Designing a nanobody against a bacterial EthD family reductase

The target was a bacterial EthD family reductase, possibly one domain of a larger protein, and the binder was a 117-residue nanobody. All structures and verdicts on binding here came from computation, not from experiment.

Target sequence: MASLSVVYPRSPGATFDYDYYRTKHMPLVGQRWGDAGLTGGEALLGKFGPDGSQAPYFAIGIIHFDTSDSLRAALDGEHASEVIGDIRNFTDVQPIIQINERFVPEI

Starting nanobody: EVQLVESGGGLVQPGGSLRLSCVGSGRTSHIWEMGWYRQAPGQEPEFLARISPNGRTNYADSVKGRFTISRDLAKSTVYLQMDYLKPEDTAVYYCNAKLVLSPEDAWGQGTQVTVSS

Predicted starting complex, target first:
Amino acid sequence: MASLSVVYPRSPGATFDYDYYRTKHMPLVGQRWGDAGLTGGEALLGKFGPDGSQAPYFAIGIIHFDTSDSLRAALDGEHASEVIGDIRNFTDVQPIIQINERFVPEI
Amino acid sequence: EVQLVESGGGLVQPGGSLRLSCVGSGRTSHIWEMGWYRQAPGQEPEFLARISPNGRTNYADSVKGRFTISRDLAKSTVYLQMDYLKPEDTAVYYCNAKLVLSPEDAWGQGTQVTVSS
């Protein structure tokens, strides 16, 4: 099980369009990568630091795939250009992107 | 993969103008930001200009007012208009792109600009 994490760090003067991200970008991800082994996803929208200070990230998107091979194939596939290219439509922050092994504990 | 190819360099007299072009190819949707650098012999590379995804521009003080960066998104092309050229502007000019999925920037091979009488 693998996950793509997309972190949008807050910086001075930077903007993030939460409505576009929520209503356009995340649905596009599902629509374009749904047949590529996508098993789910979530977004963590930044509210505050634990001390009530400004959240250091606008958002953290997490996209789950059944295998690391299907995740890599999605990034290399025909829809990656549209999904990655859409990021400029909702933020001027360069995202930090990482491929992760997914571990789900039974607690 | 992203490739960048510069063009438009050449020989020009002091006070003249040149327009450089940089065409991106390959996975151009992965380009986040494009810009221009130059390097004269025996000197460190110098940042000149960049253009952000939202069209915001930044210039080095040394070229502000004389150089203008612009782009054509449909052609994945960035331009550098260079006016009032001086002998000190003689260098190899490089196109640069920051990429969404890679920590390493993409660089062109460079184009020579020579400002001489």

Residues are numbered sequentially along each chain, not by an antibody scheme. The starting design lay against a helical stretch of the target and the loop following it. In CDR1, Arg27 formed a salt bridge with target Asp76, Ser29 hydrogen-bonded to target Ser81, and His30 rested on target Ile84. The backbone of Ile31 bonded to target Arg88, while Trp32 spread across target Ile87, Arg88 and the loop from Thr91 to Pro95.

In CDR2, Asn54 and Arg56 met target Asp92 through a hydrogen bond and a salt bridge, respectively. In CDR3, the Leu99 backbone bonded to target Gln94, Val100 and Leu101 leaned on target Ile84, and Leu101 also reached target Ile97. Each trial altered the best design so far, called the template, and was compared with it.

Trial 1. With phenylalanine in place of Ser29 and aspartate in place of Lys98, the modelled interaction became much weaker. Ser29 had hydrogen-bonded to target Ser81, and Lys98 had only grazed target Gln94. The variant could not be placed reliably, so its contacts were unknown. A bulky ring lacking serine's hydroxyl may have suited the helix poorly, though the charge reversal could also have mattered.

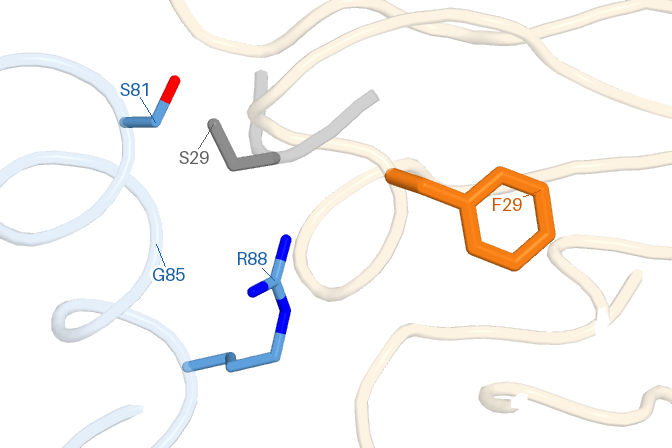
Phenylalanine in place of Ser29, overlaid on the earlier pose near target Ser81, Gly85 and Arg88, with the old side chain gray, the new one orange and target residues blue. Throughout, dashed lines are the polar contacts of just the one model drawn; the text follows the consensus of the predictions, so the two can differ.

Trial 2. Leucine in place of Ser29, together with tyrosine in place of Leu99, was predicted to diminish binding sharply. No dependable pose emerged. Leucine could not reproduce serine's side-chain hydrogen bonding to target Ser81. Leu99 had bonded to target Gln94 through its backbone, which tyrosine also has, so any harm there perhaps came from bulk.

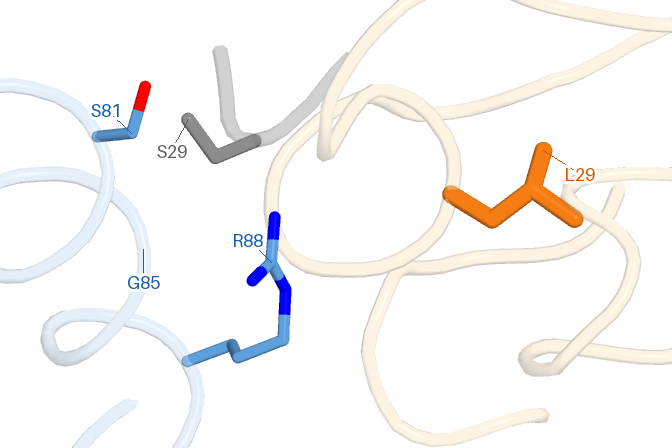
Leucine in place of Ser29, overlaid on the earlier pose near target Ser81, Gly85 and Arg88.

Trial 3. Asparagine in place of Arg56 and serine in place of Leu99 left the modelled interaction far weaker. The binding arrangement became uncertain. Shorter and uncharged, asparagine could not replace the salt bridge to target Asp92, a plausible cost, although the loss of a hydrophobic side chain at 99 was not tested separately.

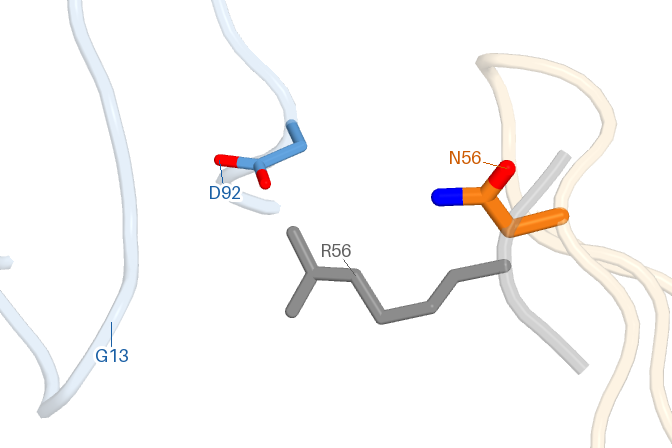
Asparagine in place of Arg56, with target Gly13 and Asp92.

Trial 4. Phenylalanine in place of Trp32 and isoleucine in place of Val100 were predicted to diminish binding. Both substitutions looked conservative, yet the variant found no trustworthy position. The smaller ring may have covered less of the surface between target Ile87 and Pro95, or the extra carbon at 100 may have crowded target Ile84. The starting design remained the template.

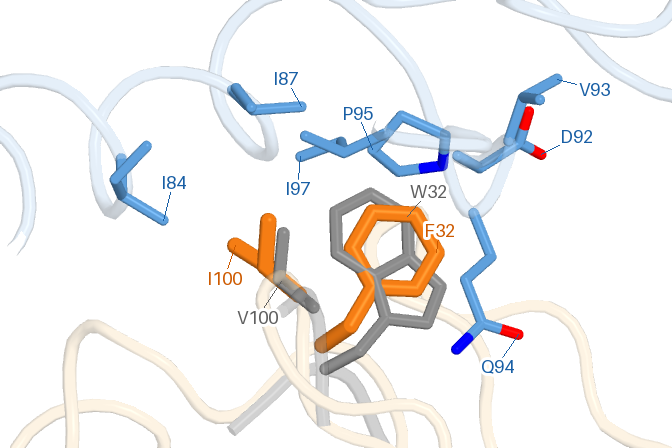
Phenylalanine in place of Trp32 and isoleucine in place of Val100, with target Ile84, Ile87, Asp92 to Pro95 and Ile97.

Trial 5. With phenylalanine in place of His30 and glutamine in place of Asn54, the modelled interaction grew stronger. Phe30 kept histidine's contact with target Ile84 and added target Ala80, both natural partners for a nonpolar ring. Asn54 had bonded to target Asp92, whereas the longer Gln54 lay against it and reached the backbone of target Arg88 and Thr91. Arg27 also gained a hydrogen bond to the backbone of target Leu75. Either substitution could have contributed, and both entered the template.

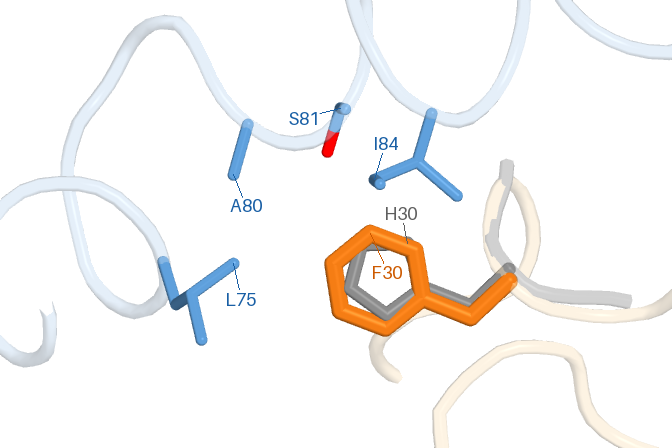
Phenylalanine in place of His30, with target Leu75, Ala80, Ser81 and Ile84.

Trial 6. Isoleucine in place of Ser29 and leucine in place of Phe30 were predicted to diminish binding greatly. Ser29 had sat against target Ser81, and Phe30 against target Ala80 and Ile84, but the variant gave no credible pose. Branched bulk at 29 may have obstructed the helix, while leucine offered less flat surface than the ring. The template was kept.

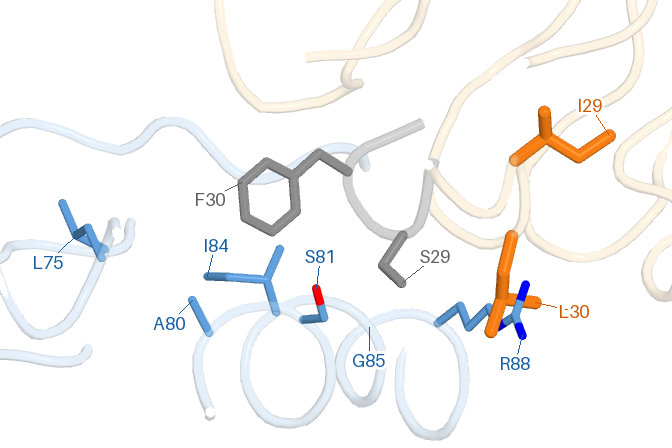
Leucine in place of Phe30 and isoleucine in place of Ser29, overlaid on the earlier pose near target Ala80, Ser81, Ile84 and Gly85.

Trial 7. Glycine in place of Ser29, combined with tyrosine in place of Trp32, was predicted to boost binding. Where serine had simply touched target Ser81, the Gly29 backbone hydrogen-bonded to it and to the backbone of target Gly85, suggesting a closer approach. Tyr32 covered less than tryptophan, retaining target Val93 and Gln94, but bonded to the backbone of target Asp92.

Nearby, Phe30 gained contact with target Ser81, and Ser52 bonded to target Asp92. Arg27 still touched target Asp76 but lost the salt bridge, and the bonds from Gln54 to target Thr91 and from Leu99 to target Gln94 disappeared. Both substitutions were carried forward, their separate effects unresolved.

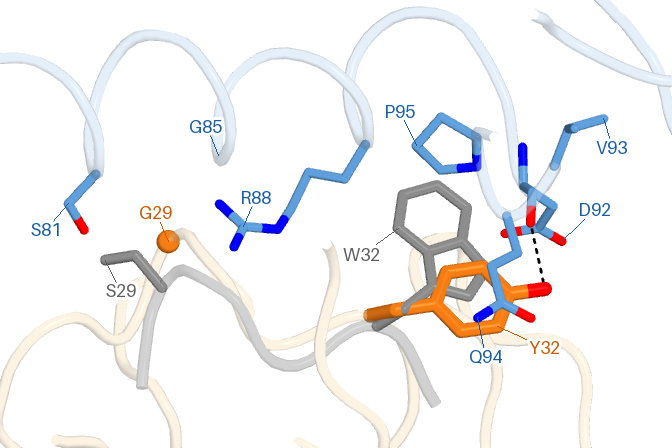
Tyrosine in place of Trp32 and glycine in place of Ser29, with target Ser81, Gly85, Arg88 and Asp92 to Pro95.

Trial 8. Valine in place of Pro53 and asparagine in place of Lys98 made the modelled interaction much weaker. No reliable complex was obtained. Pro53 had rested on target Arg88, and its rigid ring may have shaped CDR2. Lys98 had no consistent target contact, so any effect there was presumably indirect.

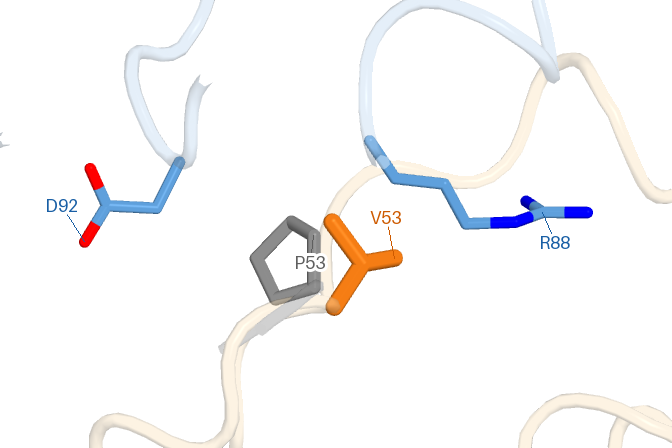
Valine in place of Pro53, with target Arg88 and Asp92.

Trial 9. With isoleucine in place of Tyr32 and lysine in place of Arg56, the modelled interaction weakened severely. The pose was again uncertain. Isoleucine lacked the ring that had lain on target Val93 and Gln94, as well as tyrosine's hydroxyl. Lysine kept the positive charge but not arginine's forked tip, which pairs well with a carboxylate like that of target Asp92. Either loss might have been responsible.

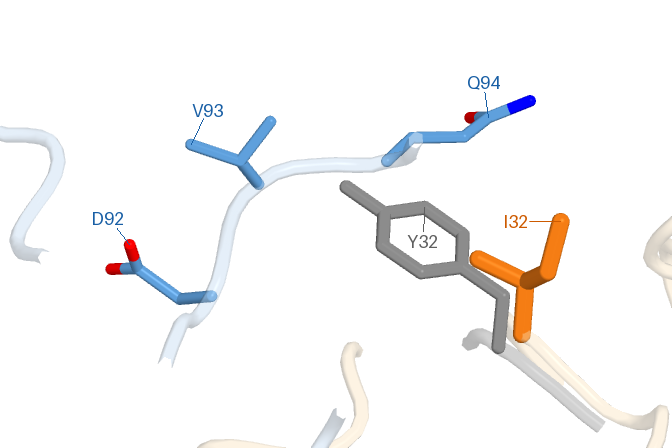
Isoleucine in place of Tyr32, with target Asp92, Val93 and Gln94.

Trial 10. Glutamine in place of Gly29 and leucine in place of Phe30 were predicted to diminish binding markedly. The variant could not be positioned with confidence. A long side chain may have blocked the backbone's approach to target Ser81 and Gly85. As in trial 6, however, the ring covering target Ala80 and Ile84 was removed too, so the causes remained entangled.

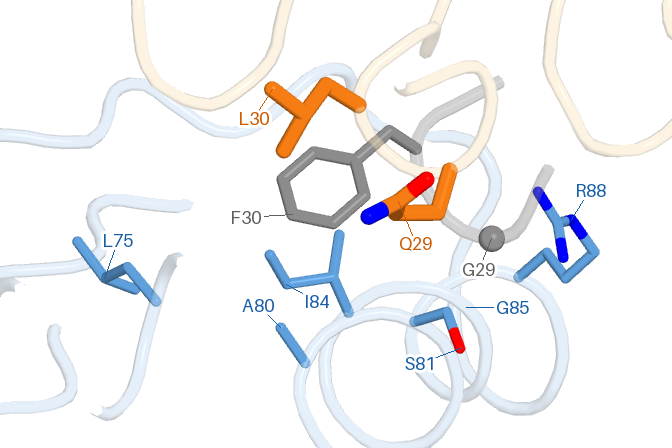
Glutamine in place of Gly29 and leucine in place of Phe30, with target Ala80, Ser81, Ile84 and Gly85.

Trial 11. Tyrosine in place of Arg27 and phenylalanine in place of Thr28 gave a far weaker modelled interaction. Arg27 had bonded to the backbone of target Leu75 and lain against target Asp76, while Thr28 had only brushed target Ser81 and Arg88. Without a dependable new pose, one could only suspect that two rigid rings fitted this acidic edge less well than flexible, positive arginine and small threonine.

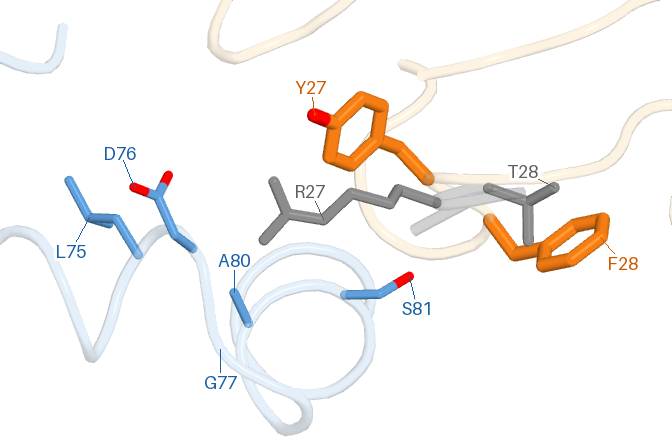
Tyrosine in place of Arg27 and phenylalanine in place of Thr28, overlaid on the earlier pose near target Leu75, Asp76, Gly77, Ala80 and Ser81.

Trial 12. Tryptophan in place of Tyr32 and leucine in place of Pro53 were predicted to diminish binding substantially. Trp32 touched target Val93, Gln94 and Pro95 but lacked tyrosine's bond to target Asp92. Leu53 lost proline's contact with target Arg88. Its neighbours let go as well: Ser52 of target Asp92, and Gln54 of target Arg88 and Thr91. That pattern suggested a disturbed CDR2, and a new bond from Arg27 to the backbone of target Asp76 did not compensate. The design from trial 7 remained the template.

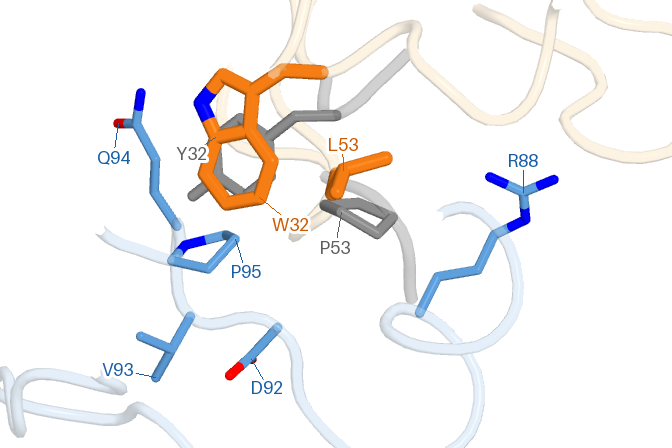
Tryptophan in place of Tyr32 and leucine in place of Pro53, with target Arg88 and Asp92 to Pro95.

Trial 13. With tryptophan in place of Tyr32 and isoleucine in place of Leu99, the modelled interaction became stronger. Trp32 gave up tyrosine's hydrogen bond but stretched across target Ile87, Arg88 and Asp92 to Pro95, a broad surface suited to its double ring. Ile99 just skimmed target Gln94, where leucine had made no lasting contact. The contrast with trial 12 pointed to Leu53 as the likely problem there, although position 99 also differed. Both substitutions joined the template.

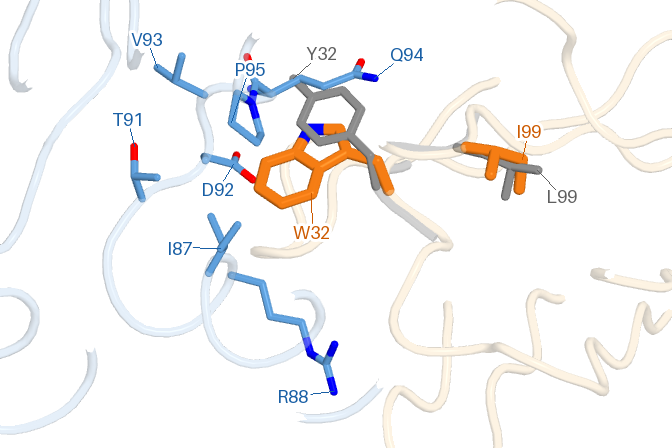
Tryptophan in place of Tyr32 and isoleucine in place of Leu99, with target Ile87, Arg88 and Thr91 to Pro95.

Trial 14. Phenylalanine in place of Trp32 and asparagine in place of Gln54 made the modelled interaction much weaker. Phe32 stayed on the target loop but no longer reached target Ile87 or Arg88. Asn54 bonded to target Asp92 but lost glutamine's contacts with target Arg88 and Thr91. Both side chains appeared too short to span the site. Bonds from Gly29 to target Ser81 and from Ser52 to target Asp92 also vanished, while Pro53 newly touched target Asp92 and Lys98 met target Gln94.

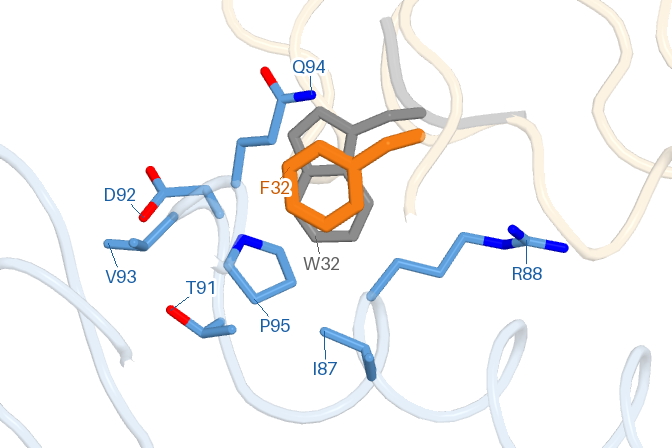
Phenylalanine in place of Trp32, with target Ile87, Arg88 and Thr91 to Pro95.

Trial 15. Alanine in place of Pro53 and leucine in place of Ile99 were predicted to diminish binding. Their own contacts did not explain this, since Ala53 still touched target Arg88 and Leu99 still grazed target Gln94. However, Ser52 and the Gln54 backbone lost their bonds to target Asp92, and Gln54 left target Thr91. This again suggested that proline held its neighbours in position, though a contribution from Leu99 could not be excluded.

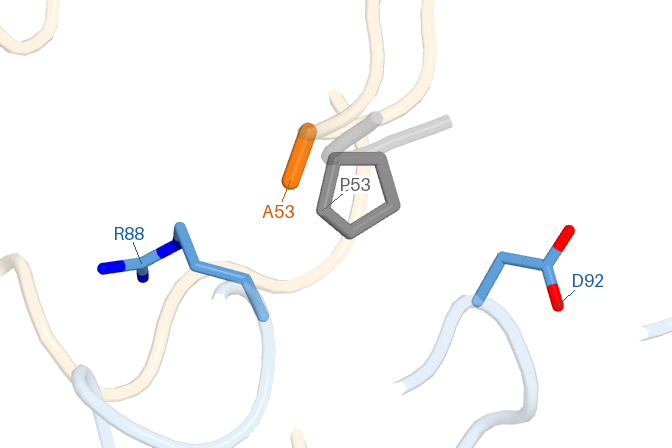
Alanine in place of Pro53, with target Arg88 and Asp92.

Trial 16. With lysine in place of Phe30 and serine in place of Gln54, the modelled interaction was far weaker. No convincing pose remained. Lysine put a charge where the ring had covered target Ala80, Ser81 and Ile84, and serine was probably too short to reach the backbone of target Arg88. The template stayed unchanged.

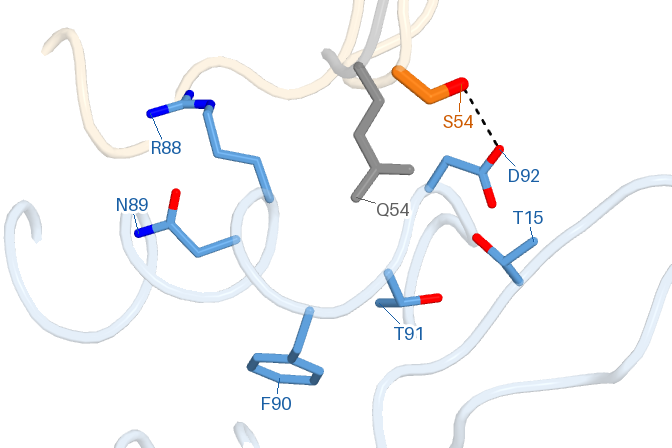
Serine in place of Gln54, with target Thr15 and Arg88 to Asp92.

The best design overall was that of trial 13, with a confidently modelled interface and much stronger predicted binding than the start. It carried Gly29, Phe30, Gln54 and Ile99, with the original Trp32 restored.

Final nanobody: EVQLVESGGGLVQPGGSLRLSCVGSGRTGFIWEMGWYRQAPGQEPEFLARISPQGRTNYADSVKGRFTISRDLAKSTVYLQMDYLKPEDTAVYYCNAKIVLSPEDAWGQGTQVTVSS

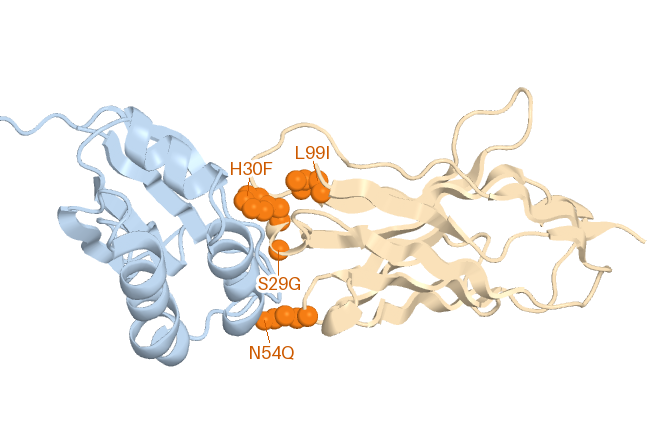
The whole final complex, with the target pale blue, the binder pale orange and side chains differing from the start as orange spheres.

Along the target's helix, the predictions favored glycine at binder position 29, bonding through its backbone to target Ser81 and Gly85, and phenylalanine at 30 over target Ala80 and Ile84. Position 32 suited a large aromatic, with tryptophan spanning target Ile87 to Pro95 and tyrosine also workable. Around target Arg88 and Asp92, they favored hydrogen-bonding Ser52, rigid Pro53, the long amide of Gln54 and positive Arg56.

At the edges, Arg27 bonded to the backbone of target Leu75 and Gly77, and framework Leu73 touched target Arg88. Hydrophobic Val100 met target Ile84, and Leu101 met target Leu75 and Ile97, while Ile99 had little direct role. Because substitutions came in pairs, the warnings remained inferences: the predictions disfavored bulk at 29, leucine or lysine at 30, phenylalanine or isoleucine at 32, shorter side chains at 54, and replacement of Arg27, Pro53 or Arg56.